# Computational notebook: a nanobody against a DUF296 domain-containing protein

The target is a DUF296 domain-containing protein from a candidate-phylum bacterium.

Target sequence: MLKARSGNYLVVRFQDGEALPQGLLELGIRAGAILGGVGMLRDLVLAYWNGEEYVRAPVEEPVELISFQGNFGEREGEIVAHVHAAVAKEGGAALGGHLVEATVHNTAEVIILELPGISMERRPEPSGLAGLYPKETG

Starting nanobody, numbered sequentially along the chain: EVQLVESGGGLVQAGGSLRLSCAASGSTISGKLAGWYRQAPGKQRVVVASILSDDFARYSNSVKGRFTISRDNAKNTVYLQMNSLKPEDTAVYYCWLNDDIDVYYWGQGTQVTVSS

Here is the predicted structure of the unmutated complex.
Amino acid sequence: MLKARSGNYLVVRFQDGEALPQGLLELGIRAGAILGGVGMLRDLVLAYWNGEEYVRAPVEEPVELISFQGNFGEREGEIVAHVHAAVAKEGGAALGGHLVEATVHNTAEVIILELPGISMERRPEPSGLAGLYPKETG
Amino acid sequence: EVQLVESGGGLVQAGGSLRLSCAASGSTISGKLAGWYRQAPGKQRVVVASILSDDFARYSNSVKGRFTISRDNAKNTVYLQMNSLKPEDTAVYYCWLNDDIDVYYWGQGTQVTVSS
């Protein structure tokens, strides 16, 4: 990956064959926002919460990445990246969901805002999901 | 506590075969996405293969047709059969498990070295 930083802004270019969300987790960001991303993905797995579990759905072809948004936080001291993507197939049909896994196809270009004054803790909730509990860090 | 224990790495001549194993404990692999990444010296970690079910496995283009990922839910184990090995397959191979949707566990890695 290629990176450039200005203040709390980070621009990341992920190169062909890099893994997501693995590449995001390797950035070491414990609190932050993914402002957007563009590029292409292959071997994409999306997920949908059906009220009891996440149902994972593969996307078989390479796709255009048209929306890439989320946040960084912590769950029991481990960094997590909560990311949703919208993608487009050849011909323009779009689909989206929770990003589980993807391989970067050609490029993925992402803009991130780090939030060092905010704790982004994830906690289990009665729904079975991990909810975000933001708090000022002093 | 989820743990992944990798085995089966080693030194092999080009054209040879290895079978990697990844035994999971503390979580079941059934219904979850698992796979292998590899990292060559001085390079970034890249996708090798992933599996969700016996009918859903994916491979990077560089290993397709040579490597086979599989799982045994009764043994809670993921496998990577690596055939027709090439020097460019030399890397540390990491097993991973997507245990919860945003939670990934990795093994310690196992070295695979392919001599020409």
């Amino acid at each position: 990956m290629l990176k450039a930083r200005s203040g709390n802004y980070l621009v990341v270019r992920f190169q062909d064959g890099e893994a997501l969300p693995q590449g995001l987790l390797e950035l070491g960001i414990r609190a932050g926002a993914i402002l957007g991303g563009v590029g292409m993905l292959r071997d994409l797995v999306l997920a949908y919460w059906n009220g009891e579990e996440y149902v994972r759905a593969p996307v078989e072809e390479p796709v255009e990445l048209i929306s890439f948004q989320g946040n960084f936080g912590e769950r029991e001291g481990e960094i997590v990246a909560h990311v949703h993507a919208a993608v487009a197939k050849e011909g323009g049909a779009a689909l989206g969901g929770h990003l589980v896994e993807a391989t970067v196809h050609n490029t993925a270009e992402v803009i991130i805002l780090e939030l060092p004054g905010i704790s982004m803790e994830r906690r289990p909730e009665p729904s079975g999901l991990a909810g975000l509990y933001p708090k000022e860090t002093g | 506590e989820v743990q992944l224990v990798e085995s089966g790495g080693g030194l092999v001549q080009a054209g040879g075969s290895l079978r990697l194993s990844c035994a999971a404990s503390g979580s079941t692999i059934s219904g979850k996405l698992a796979g292998w990444y590899r990292q060559a010296p001085g390079k970034q970690r890249v996708v090798v293969a992933s599996i969700l079910s016996d009918d859903f496995a994916r491979y990077s283009n560089s290993v397709k047709g040579r490597f086979t990922i599989s799982r045994d839910n009764a043994k809670n184990t993921v496998y990577l059969q690596m055939n027709s090995l090439k020097p460019e397959d030399t890397a540390v191979y990491y097993c991973w498990l997507n245990d919860d949707i945003d939670v990934y566990y990795w093994g310690q890695g196992t070295q695979v070295t392919v001599s020409s």

Every structure and binding outcome below is the output of a structure prediction model; none was measured.

## The CDR3 tip and its CDR2 neighbour

Trial 1 tests threonine in place of Ile101, in CDR3 of the starting design, which is the first parent. The predicted entry for this mutation lists its effect on binding as unfavorable, so the parent stays. Ile101 packs on target Ala47, Tyr54, His98 and Val100. The model settles on no trustworthy placement for Thr101, so its new contacts cannot be read. A likely reason is that threonine is smaller and more polar, and offers less greasy surface to this patch.

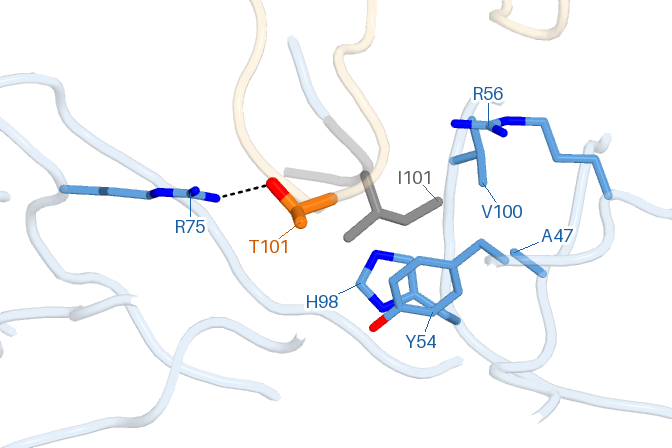
Close-up of threonine in place of Ile101 (old side chain gray, new one orange, target residues blue), with target Ala47, Tyr54, His98 and Val100 among those drawn. These views use one predicted model apiece and draw its polar contacts as dashes; the discussion ignores those that don't recur across predictions.

Trial 2 tests arginine in place of Tyr104, near the end of CDR3. The predicted effect on binding, judged against the parent, is a reduction, and the parent is kept. Tyr104 does two jobs: its ring packs on target Pro21, and its side chain hydrogen-bonds to the backbone of target Val100. Arg104 has no reliable modelled pose. Arginine can still hydrogen-bond, but it brings a charge and no aromatic ring to the proline, which may be the problem.

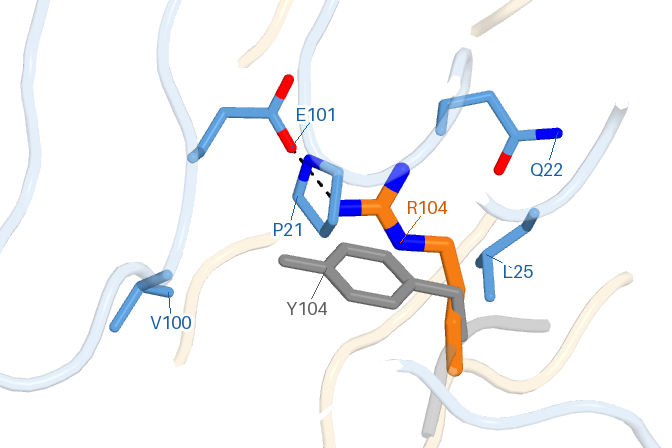
Close-up of arginine in place of Tyr104, with target Pro21, Gln22, Leu25, Val100 and Glu101.

Trial 3 combines two mutations: aspartate in place of Ser50, in CDR2, and tryptophan in place of Tyr104. Grafting the pair onto the parent is predicted to loosen its grip on the target, so neither is carried forward. In the parent, Ser50 hydrogen-bonds to target Glu101, while Tyr104 holds Pro21 and the Val100 backbone. Neither replacement is placed with confidence. Asp50 would bring a negative charge towards the acidic Glu101, a plausible source of repulsion, but the trial cannot divide the blame between the two mutations.

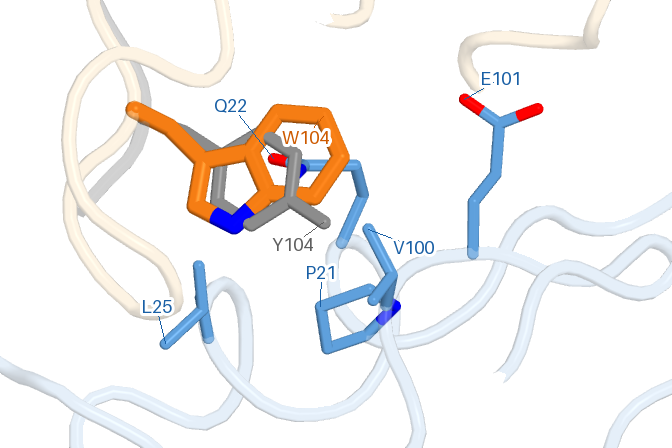
Close-up of tryptophan in place of Tyr104, with target Pro21, Gln22, Leu25, Val100 and Glu101.

Trial 4 returns to CDR3 with tryptophan in place of Ile101. The entry for this mutation lists its predicted effect on binding as unfavorable, and the parent remains. The isoleucine's contacts with target Ala47, Tyr54, His98 and Val100 are again the ones at stake, and again the model gives the new side chain no dependable position. Tryptophan is hydrophobic but much bulkier, so the space around Ile101 may not accommodate it.

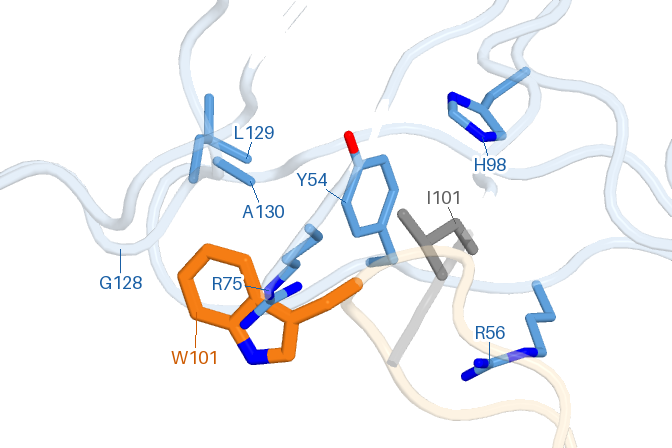
Close-up of tryptophan in place of Ile101, laid onto the earlier design's pose, with target Tyr54, Arg56, Arg75 and His98 among the residues drawn.

Trial 5 tests isoleucine in place of Tyr104. Judged against the parent, its predicted effect on binding is a large reduction, and the parent is retained. The tyrosine's packing on target Pro21 and its hydrogen bond to the Val100 backbone are both in question, since Ile104 has no clear modelled pose. Isoleucine is greasy, but it has neither an aromatic ring nor a polar group in its side chain, so it probably cannot replace either contact fully.

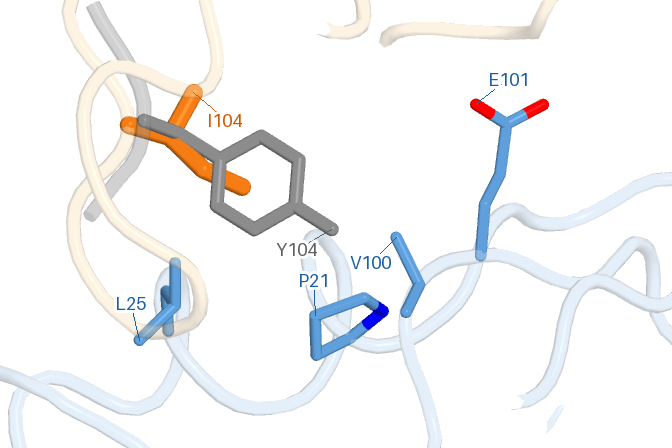
Close-up of isoleucine in place of Tyr104, with target Pro21, Leu25, Val100 and Glu101.

## Where CDR2 and CDR3 share the surface

Trial 6 pairs asparagine in place of Tyr59, in CDR2, with serine in place of Asp102, in CDR3. Grafting both onto the parent is expected to loosen its grip on the target, and the parent stands. Tyr59 makes only a marginal contact with target Asp43, whereas Asp102 hydrogen-bonds to target His98. Neither new residue is confidently positioned. Serine is shorter and uncharged, so a weaker link to His98 is one possible cause, though the Tyr59 change cannot be ruled out.

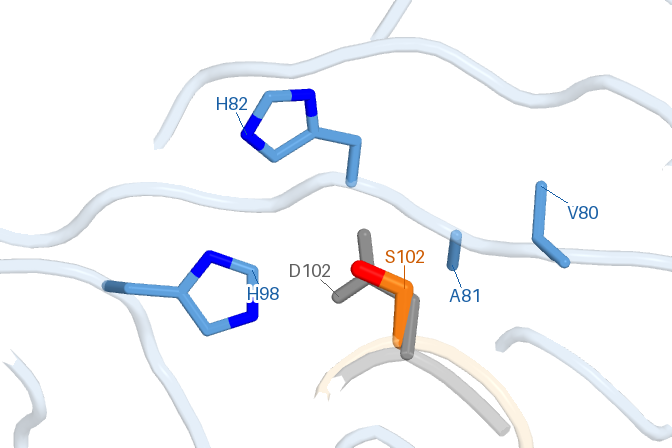
Close-up of serine in place of Asp102, with target Val80, Ala81, His82 and His98.

Trial 7 puts asparagine in place of Ile101 and tyrosine in place of Val103, both in CDR3. The predicted entry for the pair is unfavorable for binding, and the parent is unchanged. Ile101 sits against target Ala47, Tyr54, His98 and Val100, and Val103 packs on target Arg75. The model is unsure where either replacement goes. Asparagine puts a polar group where a hydrophobic one had been, a likely handicap, but the bulkier Tyr103 may contribute too.

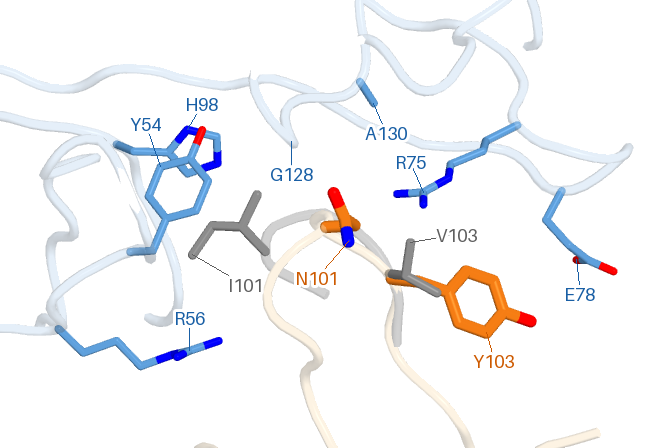
Close-up of asparagine in place of Ile101 and tyrosine in place of Val103, laid onto the earlier design's pose, with target Tyr54, Arg75, Glu78 and His98 among the residues drawn.

Trial 8 tests glycine in place of Ser50, alone. The computed effect on binding, relative to the parent, is a reduction, and serine is kept. Ser50 hydrogen-bonds to target Glu101. The pose around Gly50 is uncertain, but glycine has no side chain with which to make such a bond, and that loss probably accounts for at least part of the result.

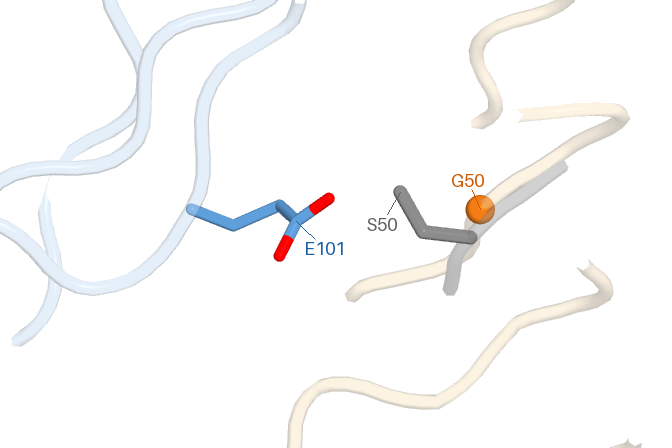
Close-up of glycine in place of Ser50, with target Glu101.

Trial 9 joins methionine in place of Arg58, in CDR2, to asparagine in place of Asp102. Grafting the pair onto the parent is predicted to leave its grip on the target about the same, so the parent is not replaced. Arg58 hydrogen-bonds to the backbone of target Asp43, Leu44 and Val59, and packs on Asp43 and Pro58. Met58 gives up those hydrogen bonds and packs on Asp43 and Val45 instead. Asn102 keeps the hydrogen bond to His98. Binder Leu52 also gains packing on Val45, so new hydrophobic contact may offset the lost polar contact.

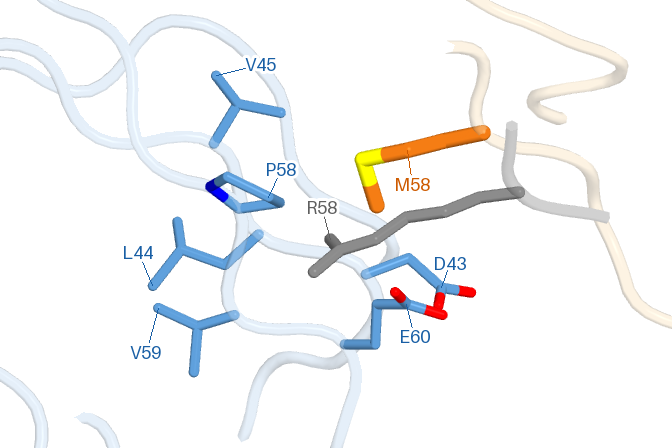
Close-up of methionine in place of Arg58, with target Asp43, Leu44, Val45, Pro58, Val59 and Glu60.

## The CDR2 edge, the end of CDR3, and CDR1

Trial 10 tests tyrosine in place of Phe56, in CDR2. The entry for this mutation lists its predicted effect on binding as favorable, and Tyr56 joins the parent. The ring still packs on target Pro58. Nearby, binder Arg58 gains a salt bridge with target Glu60 but loses its hydrogen bonds to the backbone of Asp43 and Leu44. Binder Val47 now packs on target Thr103, and Gln44 on Gln15. Tyrosine keeps the aromatic ring and adds a polar group, which may suit this mixed surface better.

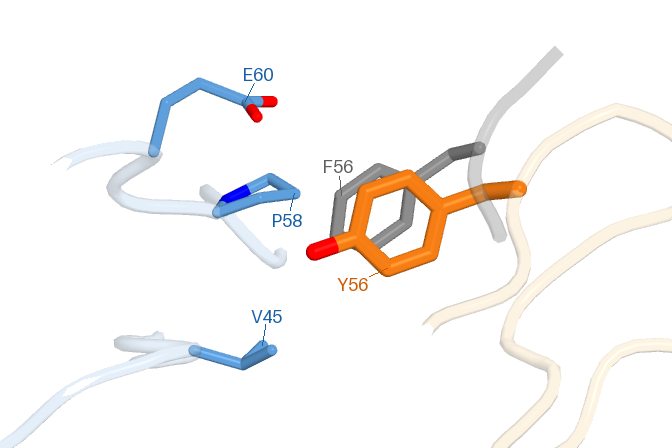
Close-up of tyrosine in place of Phe56, with target Val45, Pro58 and Glu60.

Trial 11 tests valine in place of Tyr104 in the new parent. Its effect on binding, judged against that parent, is predicted to be a large reduction, and Tyr104 stays. The tyrosine now packs on target Gln22 and Leu25 as well as Pro21, and still hydrogen-bonds to the Val100 backbone. Val104 has no settled pose. Valine is much smaller and has no polar side-chain group, so it likely falls short on both counts.

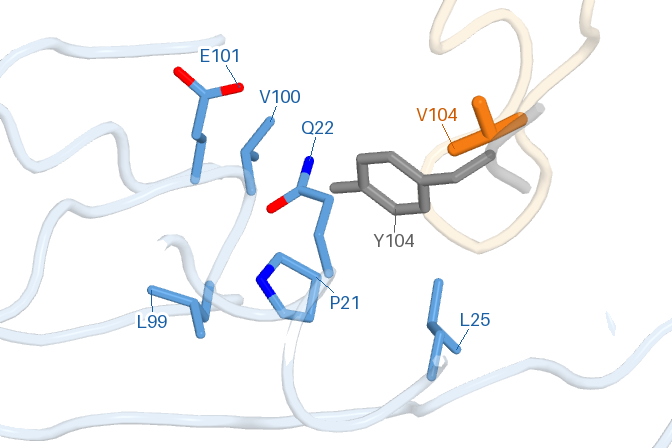
Close-up of valine in place of Tyr104, with target Pro21, Gln22, Leu25, Leu99, Val100 and Glu101.

Trial 12 tests isoleucine in place of Leu33, in CDR1. Grafting it onto the parent is predicted to improve its grip on the target by a large margin, and Ile33 is carried forward. Leu33 packs on target Glu101; Ile33 makes only slight contact with Val45, Arg56 and Val100. Elsewhere, binder Arg58 regains hydrogen bonds to the backbone of Asp43 and Val59, and Leu52 packs on Pro58. Against that, Tyr56 loses its packing on Pro58, and binder Asn98 its hydrogen bond to target Arg56. The contacts do not clearly explain so large a gain.

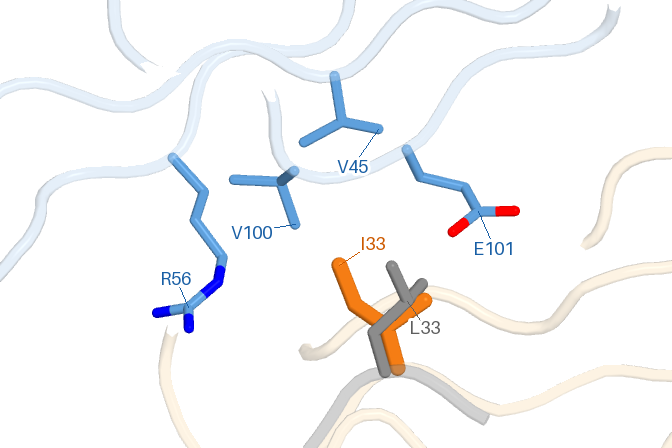
Close-up of isoleucine in place of Leu33, with target Val45, Arg56, Val100 and Glu101.

## Arg58 and the surrounding loops

Trial 13 tests lysine in place of Arg58. The predicted entry for its effect on binding is strongly unfavorable, and Arg58 is retained. In this parent, Arg58 hydrogen-bonds to the backbone of target Asp43, Leu44 and Val59, packs on Asp43 and forms a salt bridge with Glu60. Lys58 keeps only the packing on Asp43. Since lysine is also positively charged, charge alone appears insufficient; arginine's greater capacity for hydrogen bonding probably matters.

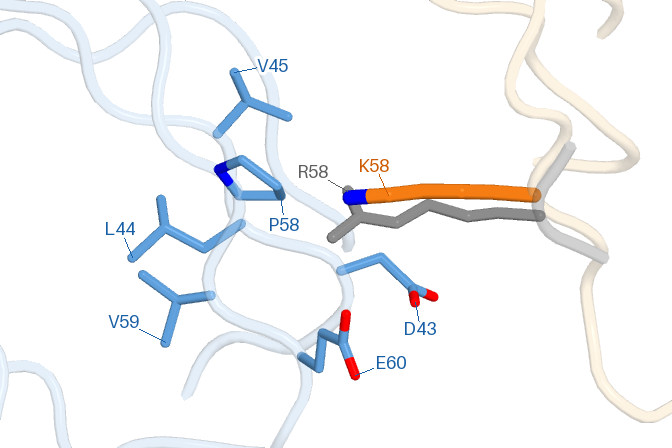
Close-up of lysine in place of Arg58, with target Asp43, Leu44, Val45, Pro58, Val59 and Glu60.

Trial 14 repeats valine in place of Tyr104, now in the parent that carries Ile33. The predicted effect on binding, compared with this parent, is again a large reduction, so tyrosine remains. This time the pose is readable: Val104 still packs on target Gln22 and Leu25, but the packing on Pro21 and the hydrogen bond to the Val100 backbone are gone. Losing the ring and its polar group fits that pattern.

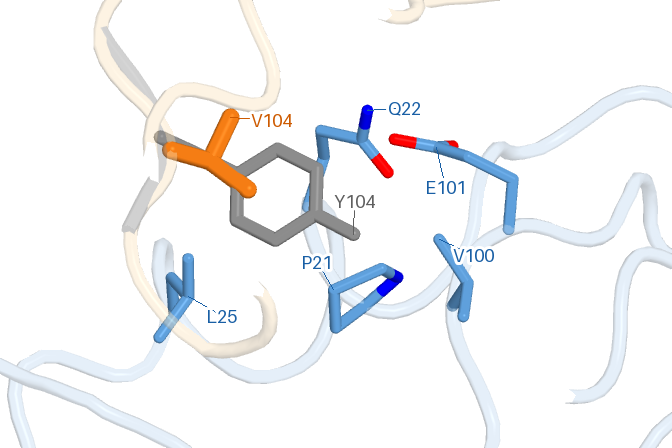
Close-up of valine in place of Tyr104 in the later parent, with target Pro21, Gln22, Leu25, Val100 and Glu101.

Trial 15 combines methionine in place of Tyr56 with serine in place of Asp102. Grafting the pair onto the parent is predicted to loosen its grip on the target greatly, and neither is kept. Tyr56 only grazes target Glu60 here, and Met56 does little more, touching Pro58 and Glu60 lightly. Asp102 hydrogen-bonds to His98, while Ser102 has just faint contact with Val80, Ala81, His82 and His98. The lost hydrogen bond is the clearest change, but the two mutations are not separated.

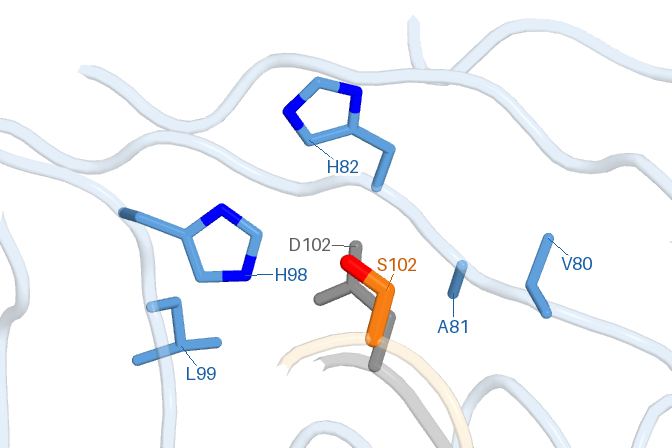
Close-up of serine in place of Asp102 in the later parent, with target Val80, Ala81, His82, His98 and Leu99.

Trial 16 pairs glutamate in place of Asp99 with isoleucine in place of Val103, both in CDR3. The entry for the pair lists its predicted effect on binding as favorable, and both enter the parent. Position 99 has no steady target contact before or after, and position 103 packs on target Arg75 in both cases. Isoleucine is slightly larger than valine and may cover Arg75 a little better, but the contacts do not settle which mutation helps.

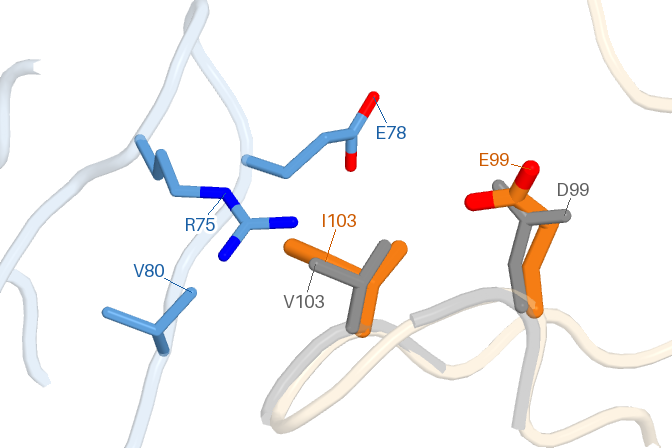
Close-up of isoleucine in place of Val103 and glutamate in place of Asp99, with target Arg75, Glu78 and Val80.

Trial 17 tests alanine in place of Arg58. Judged against the parent, its predicted effect on binding is a large reduction, and arginine stays. Arg58 holds the backbone of target Asp43, Leu44 and Val59, and forms salt bridges with Asp43 and Glu60. Ala58 retains only a faint contact with Asp43. Alanine's short, uncharged side chain cannot supply those interactions.

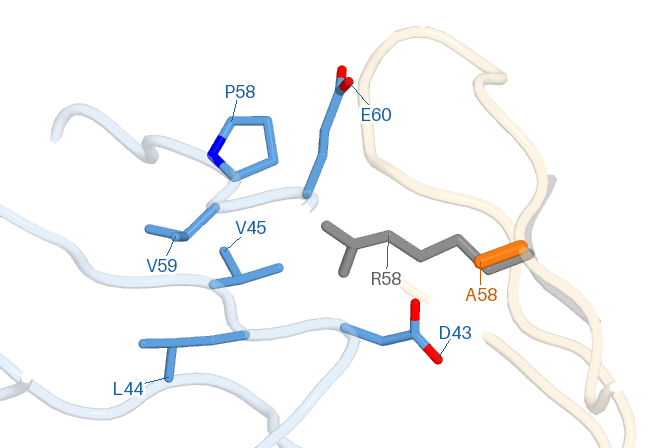
Close-up of alanine in place of Arg58, with target Asp43, Leu44, Val45, Pro58, Val59 and Glu60.

## The resulting complex

The best design overall is the parent from trial 16, carrying Ile33, Tyr56, Glu99 and Ile103. It is predicted to bind far better than the starting design.

Final nanobody: EVQLVESGGGLVQAGGSLRLSCAASGSTISGKIAGWYRQAPGKQRVVVASILSDDYARYSNSVKGRFTISRDNAKNTVYLQMNSLKPEDTAVYYCWLNEDIDIYYWGQGTQVTVSS

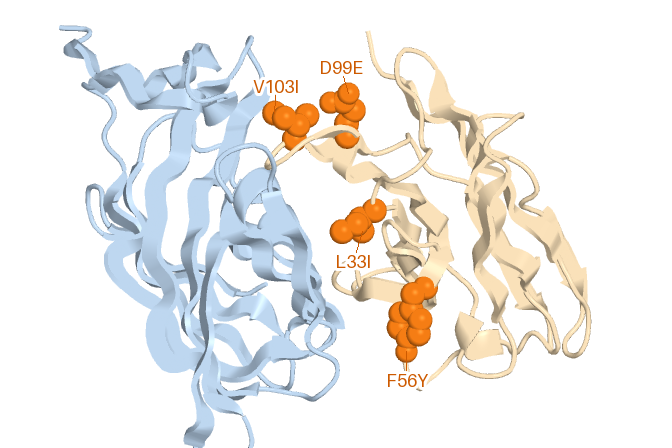
The whole final complex, with the target pale blue, the binder pale orange and the side chains that differ from the start shown as orange spheres.

## What this target wants from a binder

The predictions favor a tyrosine at 104, where a ring can pack on target Pro21, Gln22 and Leu25 while the side chain hydrogen-bonds to the Val100 backbone. Arginine, isoleucine and valine all fare worse there; tryptophan does too, but only alongside Asp50.

They favor arginine at 58, facing acidic Asp43 and Glu60 and nearby backbone. Lysine and alanine cost a great deal in the later parents. Methionine is tolerated in the starting design, paired with Asn102, so the need for arginine may depend on the surrounding design.

At 101, a medium-sized hydrophobic side chain suits target Tyr54 and His98. Threonine and tryptophan fare worse, as does asparagine in a pair. At 102, a side chain that hydrogen-bonds to His98 looks useful: both pairs with serine fare worse, while the one with asparagine holds level.

Ser50 is preferred to glycine, and an acidic residue near Glu101 looks risky, though aspartate was tried only in a pair. Its hydrogen bond to Glu101 is absent from the final interface, so its role there is less certain.

Ile33 and Tyr56 are favored, though their direct contacts explain little of the benefit. Ile103 packs on Arg75, but its gain cannot be separated from that of Glu99. The framework residues Tyr37, Val47 and Trp106 also line the interface, against target Ala19, Gln22 and Leu25 among others; no trial changes them, so keeping them is the cautious choice.